# Designing a nanobody against a RelE/StbE family toxin

The target is a type II toxin-antitoxin system mRNA interferase toxin of the RelE/StbE family, from a Candidatus Bathyarchaeota archaeon.

Target sequence: MWRIIITTTFKQRYKQLNGTLIERVDEATRTLTEAENPLRLGEPKKGRLRGAYGYPISRACRILYTLDWDEQTIHLLRVCAHKQVYR

Starting nanobody, numbered sequentially along the chain: QVQLVESGGGLVQPGGSLRLSCAASGFSITSARMGWYRQAPGKQRELVARFTRGGRTEYADSVKGRFTISGDNAKNTVYLQMNSLKPEDTAVYYCNADKFGLLGGGKEYNYWGQGTQVTVSS

Structure prediction before any mutation:
Amino acid sequence: MWRIIITTTFKQRYKQLNGTLIERVDEATRTLTEAENPLRLGEPKKGRLRGAYGYPISRACRILYTLDWDEQTIHLLRVCAHKQVYR
Amino acid sequence: QVQLVESGGGLVQPGGSLRLSCAASGFSITSARMGWYRQAPGKQRELVARFTRGGRTEYADSVKGRFTISGDNAKNTVYLQMNSLKPEDTAVYYCNADKFGLLGGGKEYNYWGQGTQVTVSS
Repeated sequence: MWRIIITTTFKQRYKQLNGTLIERVDEATRTLTEAENPLRLGEPKKGRLRGAYGYPISRACRILYTLDWDEQTIHLLRVCAHKQVYR
Repeated sequence: QVQLVESGGGLVQPGGSLRLSCAASGFSITSARMGWYRQAPGKQRELVARFTRGGRTEYADSVKGRFTISGDNAKNTVYLQMNSLKPEDTAVYYCNADKFGLLGGGKEYNYWGQGTQVTVSS
């Protein structure tokens, strides 16, 4: 089972989500921690975000995450698109 | 607030069938791992059937092939179809919602209904 580390950016955007999205994100993170390889559950990012993966929550919202295999830790970097999370 | 209300229990003869319903409110069943548990007098509460990761299902060995868990997302309701009932299936059946809270320290929270009595007797 993987440990979770949450960045300040992730936490700030998470708190701005509506209750439905929060529920989906919560369950999605549990699913990620239970996987043998959480990267297989997401889509690899390109360009500046190379090395990160996106786990879909909705059409406009995904979890951006990376893995630390040595520490068996998932780093949750962001949730949803930049414009989506303002409120 | 999370609320689970079971219905459909009753008295049935051996070999009979019942369908239990669990109406959920305050959350979406698609964002929780829903399940059915039962407790007979003097016994510990035991798993009957539940949804696990990715919508997969898990059943107690004693009910495999006879019981089926299902959900109706539009009605936010979970069902337990119980066929070929036996006297040892007599118990109070509880609906459970296992929800994960990320900011609650990454904890699982379990919510329970009040239960519905199923009695299998001649």

Every structure and binding effect described here is a computed prediction rather than a measurement.

## 1. D98N+E108T

With D98N+E108T, predicted affinity stays about the same. Both CDR3 residues give up salt bridges to target Arg30, but Asn98 hydrogen-bonds to it and Thr108 rests against it. Neutral contacts seem an adequate substitute. The starting sequence remains the working design.

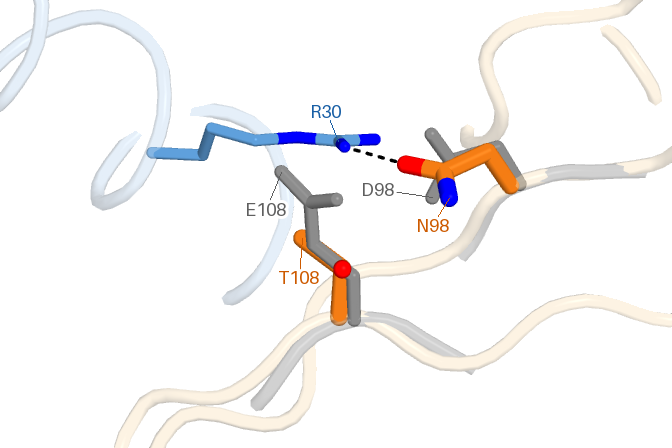
D98N+E108T beside target Arg30, with old side chains gray, new ones orange and target residues blue. Throughout, dashed lines are the polar contacts of just the one model drawn; some don't hold up in repeat predictions, and the text doesn't count them.

## 2. D98N+F100Y

The predicted effect of D98N+F100Y on binding is strongly negative. Phe100, in CDR3, originally lies against target Asp26 and Arg30, while the variant has no reliable pose. Since Asn98 was tolerated in design 1, suspicion falls on tyrosine's added hydroxyl.

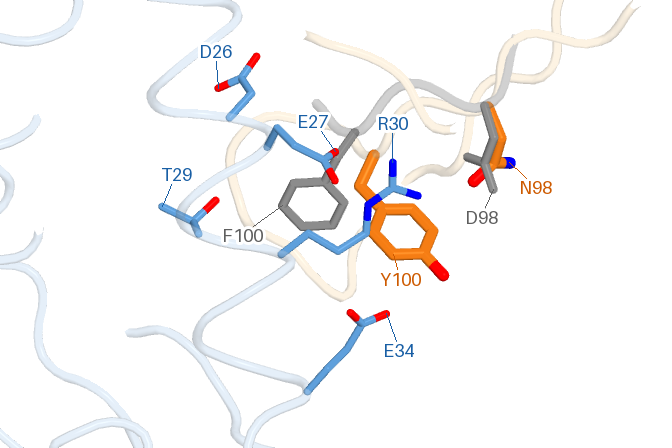
D98N+F100Y laid onto the earlier pose, near target Asp26, Thr29 and Arg30.

## 3. S28T+G101R

Following S28T+G101R, the nanobody is expected to bind more tightly. Thr28 in CDR1 keeps serine's backbone hydrogen bond to target Glu23, and Arg101 in CDR3 only grazes target Asp26, as glycine did.

The differences lie nearby: binder Phe100 replaces Leu102 against target Thr29, while binder Leu103 reaches target Lys11 and binder Glu108 settles against target Arg30. CDR3 may sit better, though neither change can be credited alone. This becomes the working design.

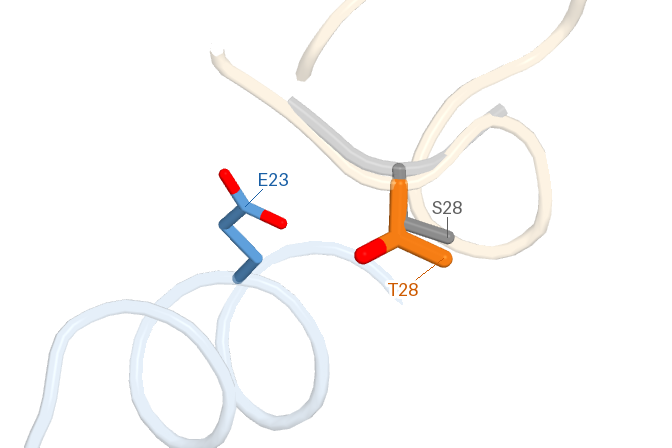
S28T beside target Glu23.

## 4. F100L+E108S

Relative to the working design, F100L+E108S makes a much poorer predicted binder, with no dependable pose. It removes both the ring lying across target Asp26, Thr29 and Arg30 and a salt bridge to that arginine. The bridge was dispensable in design 1, so the ring is the likelier loss.

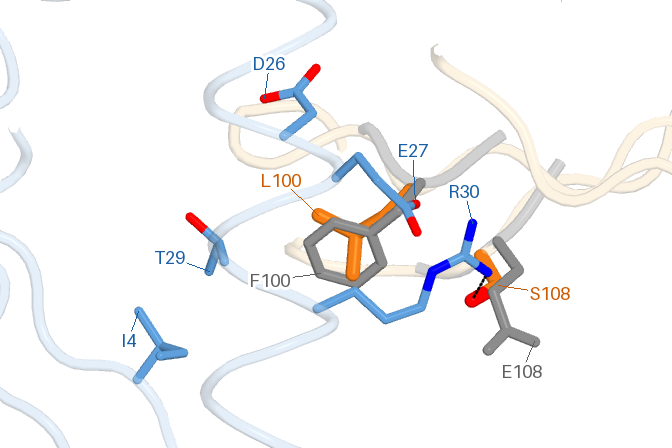
F100L+E108S near target Asp26, Thr29 and Arg30.

## 5. G26V+R53Q+L103I

In the G26V+R53Q+L103I variant, the modelled interaction is greatly weakened. Val26 in CDR1 loses glycine's faint contact with target Glu23, and Gln53 in CDR2 stays peripheral, like the arginine before it. Ile103 keeps target Tyr14 but loses Lys11 and Lys15. Any of these changes could be responsible.

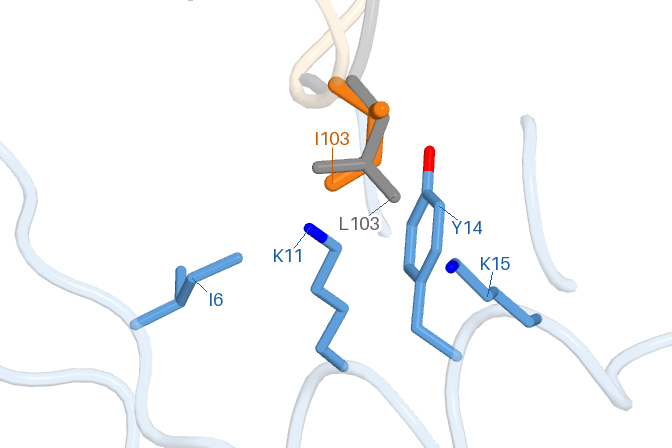
L103I near target Lys11, Tyr14 and Lys15.

## 6. G26D+F27S

With G26D+F27S, predicted affinity falls sharply. Both CDR1 positions previously just brushed target Glu23. Now the new aspartate puts a negative charge beside it, and binder Thr28 loses its backbone hydrogen bond there. Repulsion is a plausible cause, and removing the phenylalanine may also unsettle the loop.

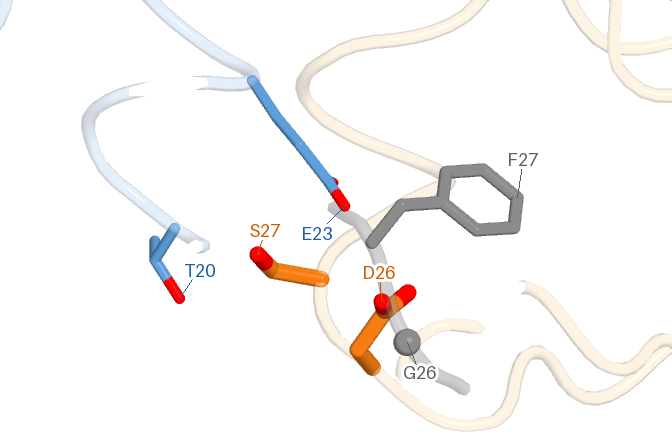
G26D+F27S near target Thr20 and Glu23, with the old binder laid onto the new pose.

## 7. R33K+L103V

The computed effect of R33K+L103V is a large loss of binding. Arg33 in CDR1 forms salt bridges with target Glu27 and Glu34. Lysine keeps only Glu34, perhaps because it lacks arginine's broad charged tip. Val103 also loses target Lys11 and Lys15, so the cost may be shared.

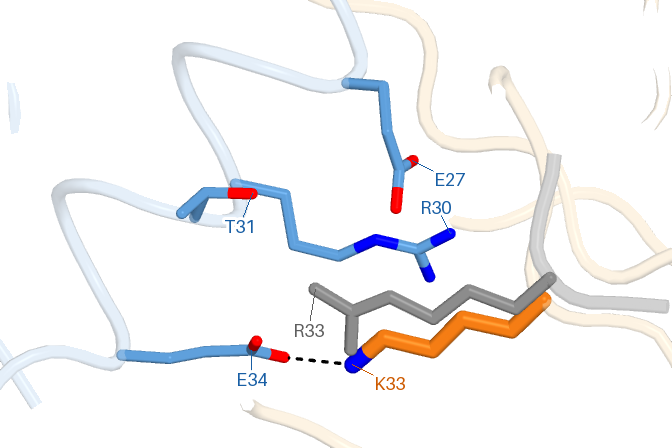
R33K near target Glu27, Arg30 and Glu34.

## 8. R33N+F100Y

Following R33N+F100Y, the nanobody is expected to bind far less tightly, and it cannot be placed reliably. Asparagine has no charge to pair with target Glu27 and Glu34, and tyrosine repeats the suspect change from design 2.

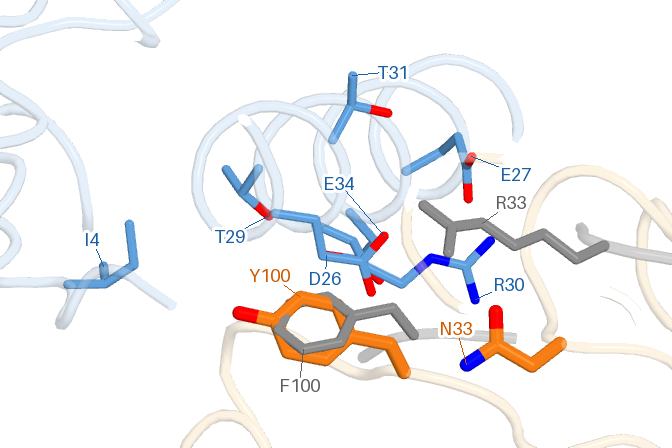
R33N+F100Y near target Asp26, Glu27, Arg30 and Glu34.

## 9. D98E+L102D

Relative to the working design, D98E+L102D gives a far weaker predicted binder with an uncertain pose. Leu102 in CDR3 normally nestles among target Ile4, Phe10 and Tyr14, with a backbone hydrogen bond to Asp26. Burying a carboxylate there is probably costly, though the longer Glu98 could also disturb the pairing with target Arg30.

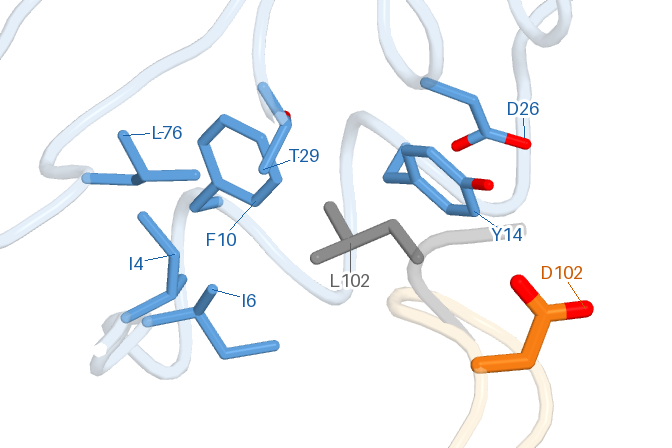
L102D among target Ile4, Phe10, Tyr14 and Asp26.

## 10. G54L+D98N+E108T

In the G54L+D98N+E108T variant, the modelled interaction is strengthened. Leu54 in CDR2 rests on target Thr31, where glycine made no lasting contact. Asn98 and Thr108 again engage target Arg30 without salt bridges, and the acid near target Glu34 is gone.

That pair was neutral in design 1, which points toward the leucine, although the background now differs. All three changes join the working design.

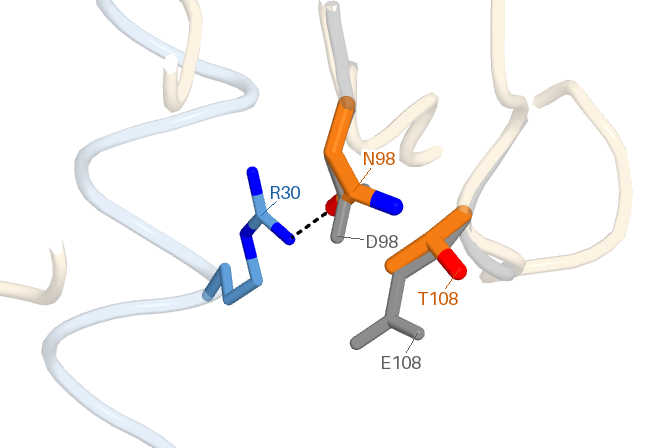
D98N+E108T beside target Arg30.

## 11. R33N+T108E

With R33N+T108E, predicted affinity drops steeply. Asn33 loses the salt bridges to target Glu27 and Glu34, and binder Leu54 leaves target Thr31. Glu108 regains its bridge to target Arg30 and binder Arg53 picks up target Glu27, but these apparently cannot make up for Arg33.

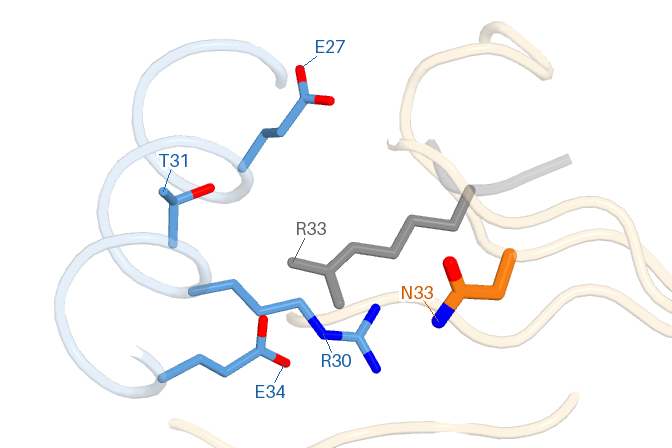
R33N near target Glu27, Arg30, Thr31 and Glu34.

## 12. R33L+N98R+F100L

The predicted effect of R33L+N98R+F100L is strongly unfavorable, and no convincing pose emerges. Arg33's salt bridges and Phe100's ring both go, while a positive charge replaces a hydrogen-bonding partner of target Arg30. Each could plausibly hurt.

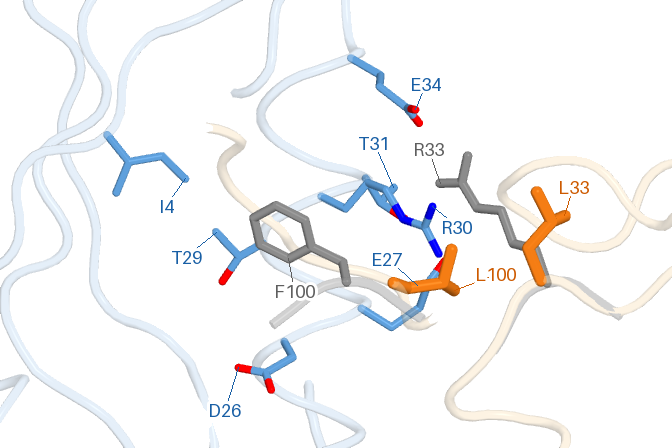
R33L+F100L laid onto the earlier pose, near target Asp26, Glu27, Arg30 and Glu34.

## 13. S31M+F100H

Following S31M+F100H, binding is expected to be much weaker. Met31 in CDR1 keeps target Glu23 and adds Arg24. His100 hydrogen-bonds to the backbone of target Asp26 but loses Thr29, which binder Leu102 picks up along with target Ile6 and Leu76. These contacts don't explain so large a drop, though histidine's smaller, more polar ring may fit poorly.

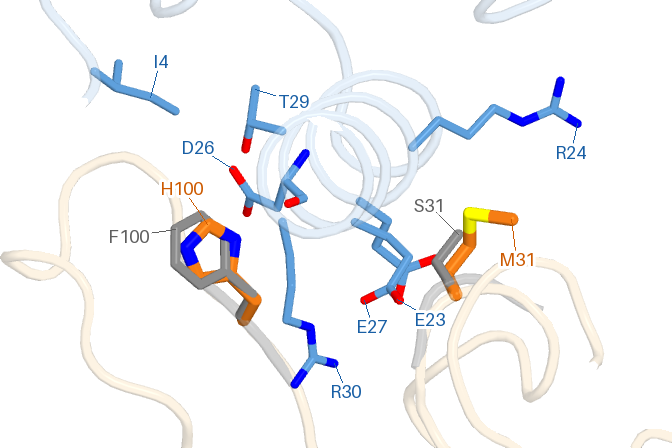
S31M+F100H near target Glu23, Arg24, Asp26, Thr29 and Arg30.

## 14. R33I+L54W

Relative to the working design, R33I+L54W is predicted to bind much more poorly. Ile33 still touches target Arg30 but cannot form salt bridges with the glutamates, and bulky Trp54 loses target Thr31. Binder Lys99 also loses its bridge to target Glu23. Binder Arg53 again pairs with target Glu27, without a rescue.

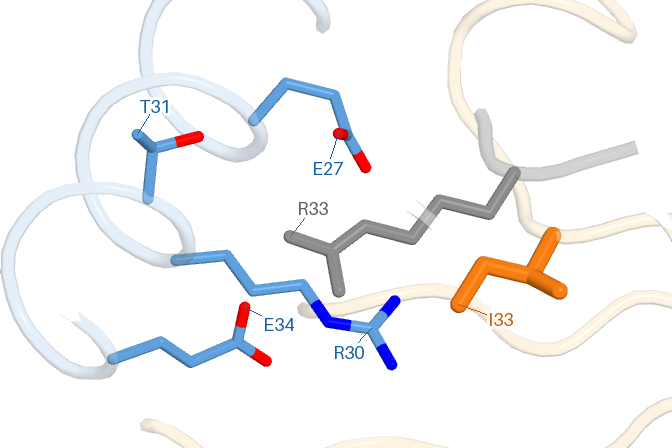
R33I near target Glu27, Arg30 and Glu34.

## 15. T28S+R53K+F100I

In the T28S+R53K+F100I variant, the computed interaction is far weaker. Ser28 loses the backbone hydrogen bond to target Glu23, and Lys53 trades side-on contact with target Glu34 for a hydrogen bond to its backbone. Ile100, like histidine, gives up target Thr29 to binder Leu102. This hints that phenylalanine's shape matters, but does not isolate it.

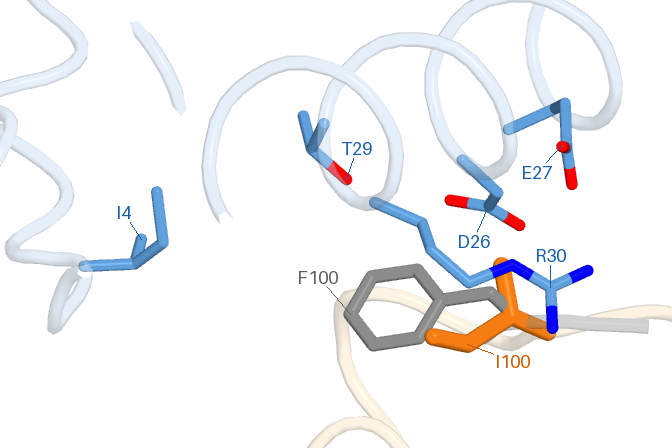
F100I near target Asp26, Thr29 and Arg30.

## 16. K99L+G104A

With K99L+G104A, predicted affinity is essentially retained. In CDR3, Leu99 gives up the salt bridge to target Glu23 and only skims Arg30, while position 104 still makes no stable contact. The bridge seems expendable, perhaps because binder Thr28 gains a hydrogen bond to that glutamate. The working design is unchanged.

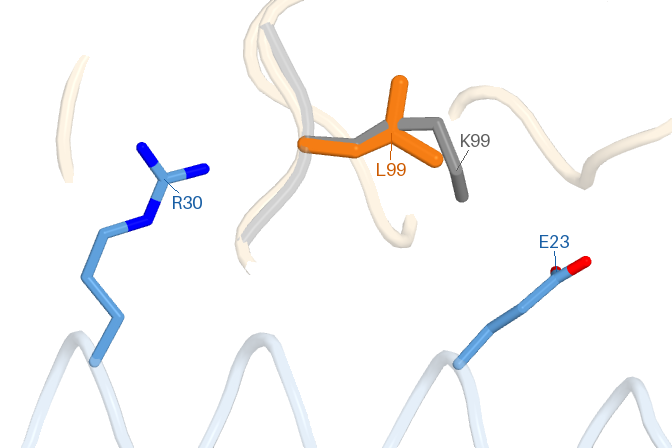
K99L near target Glu23 and Arg30.

## 17. T57I+L103G

The predicted effect of T57I+L103G is neutral. Position 57 in CDR2 stays off the target. Gly103 exchanges leucine's contacts with target Lys11, Tyr14 and Lys15 for a backbone hydrogen bond to Tyr14.

Leucine therefore looks optional. The losses with isoleucine and valine may reflect their branching near the backbone, or the changes that accompanied them. Neither change is carried forward.

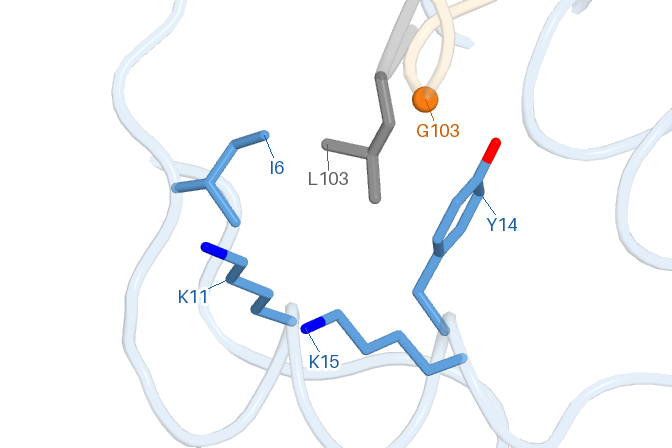
L103G near target Lys11, Tyr14 and Lys15.

## 18. F100I+L102V+L103Y

Following F100I+L102V+L103Y, the nanobody is expected to bind far less tightly, and its position is unresolved. The changes remove the ring against target Asp26, Thr29 and Arg30, shorten the side chain reaching Phe10, and add bulk beside Tyr14. Their effects cannot be separated.

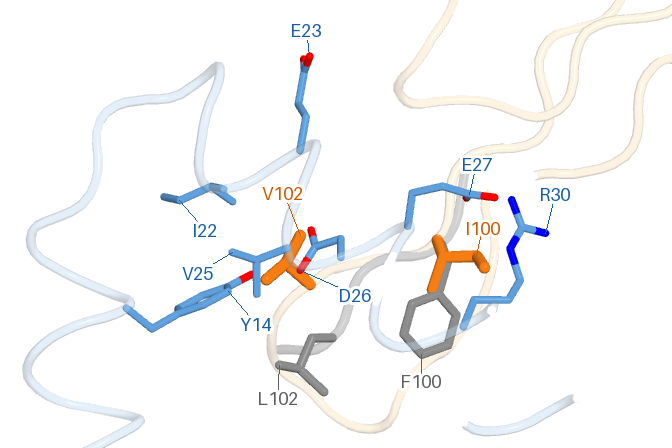
F100I+L102V laid onto the earlier pose, near target Tyr14, Asp26 and Arg30.

## What this target wants

The best overall is design 10, carrying S28T+G54L+D98N+G101R+E108T. It has a confidently modelled interface and is predicted to bind far better than the start.

Final sequence: QVQLVESGGGLVQPGGSLRLSCAASGFTITSARMGWYRQAPGKQRELVARFTRLGRTEYADSVKGRFTISGDNAKNTVYLQMNSLKPEDTAVYYCNANKFRLLGGGKTYNYWGQGTQVTVSS

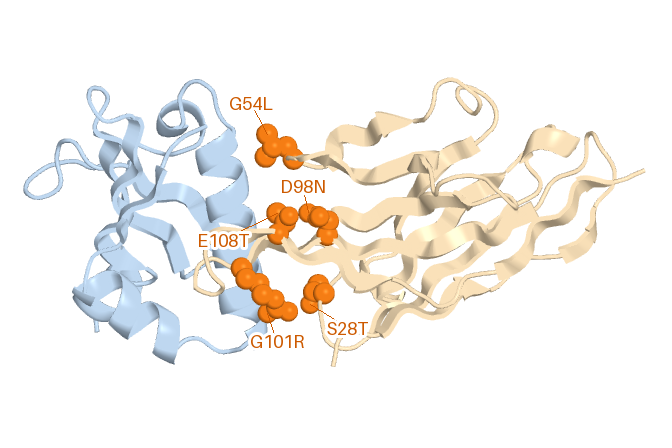
The final complex, with the target pale blue, the binder pale orange and side chains that differ from the start as orange spheres.

The predictions favor arginine at binder position 33, spanning target Glu27 and Glu34, and phenylalanine at 100, lying across target Asp26, Thr29 and Arg30. Every design replacing either fares much worse, although always with other changes present. They likewise favor leucine at 102, against target Phe10 and Tyr14.

Around this core, the preferred binder has Thr28 at target Glu23, Arg101 near target Asp26, and a medium-sized hydrophobic side chain, Leu54, on target Thr31. Target Arg30 is well served by neutral Asn98 and Thr108. Binder position 99 can do without its charge, and 103 accepts leucine or glycine.

The predictions argue against an acid at binder position 102 or beside target Glu23 and, more tentatively, against tryptophan at 54 or isoleucine and valine at 103.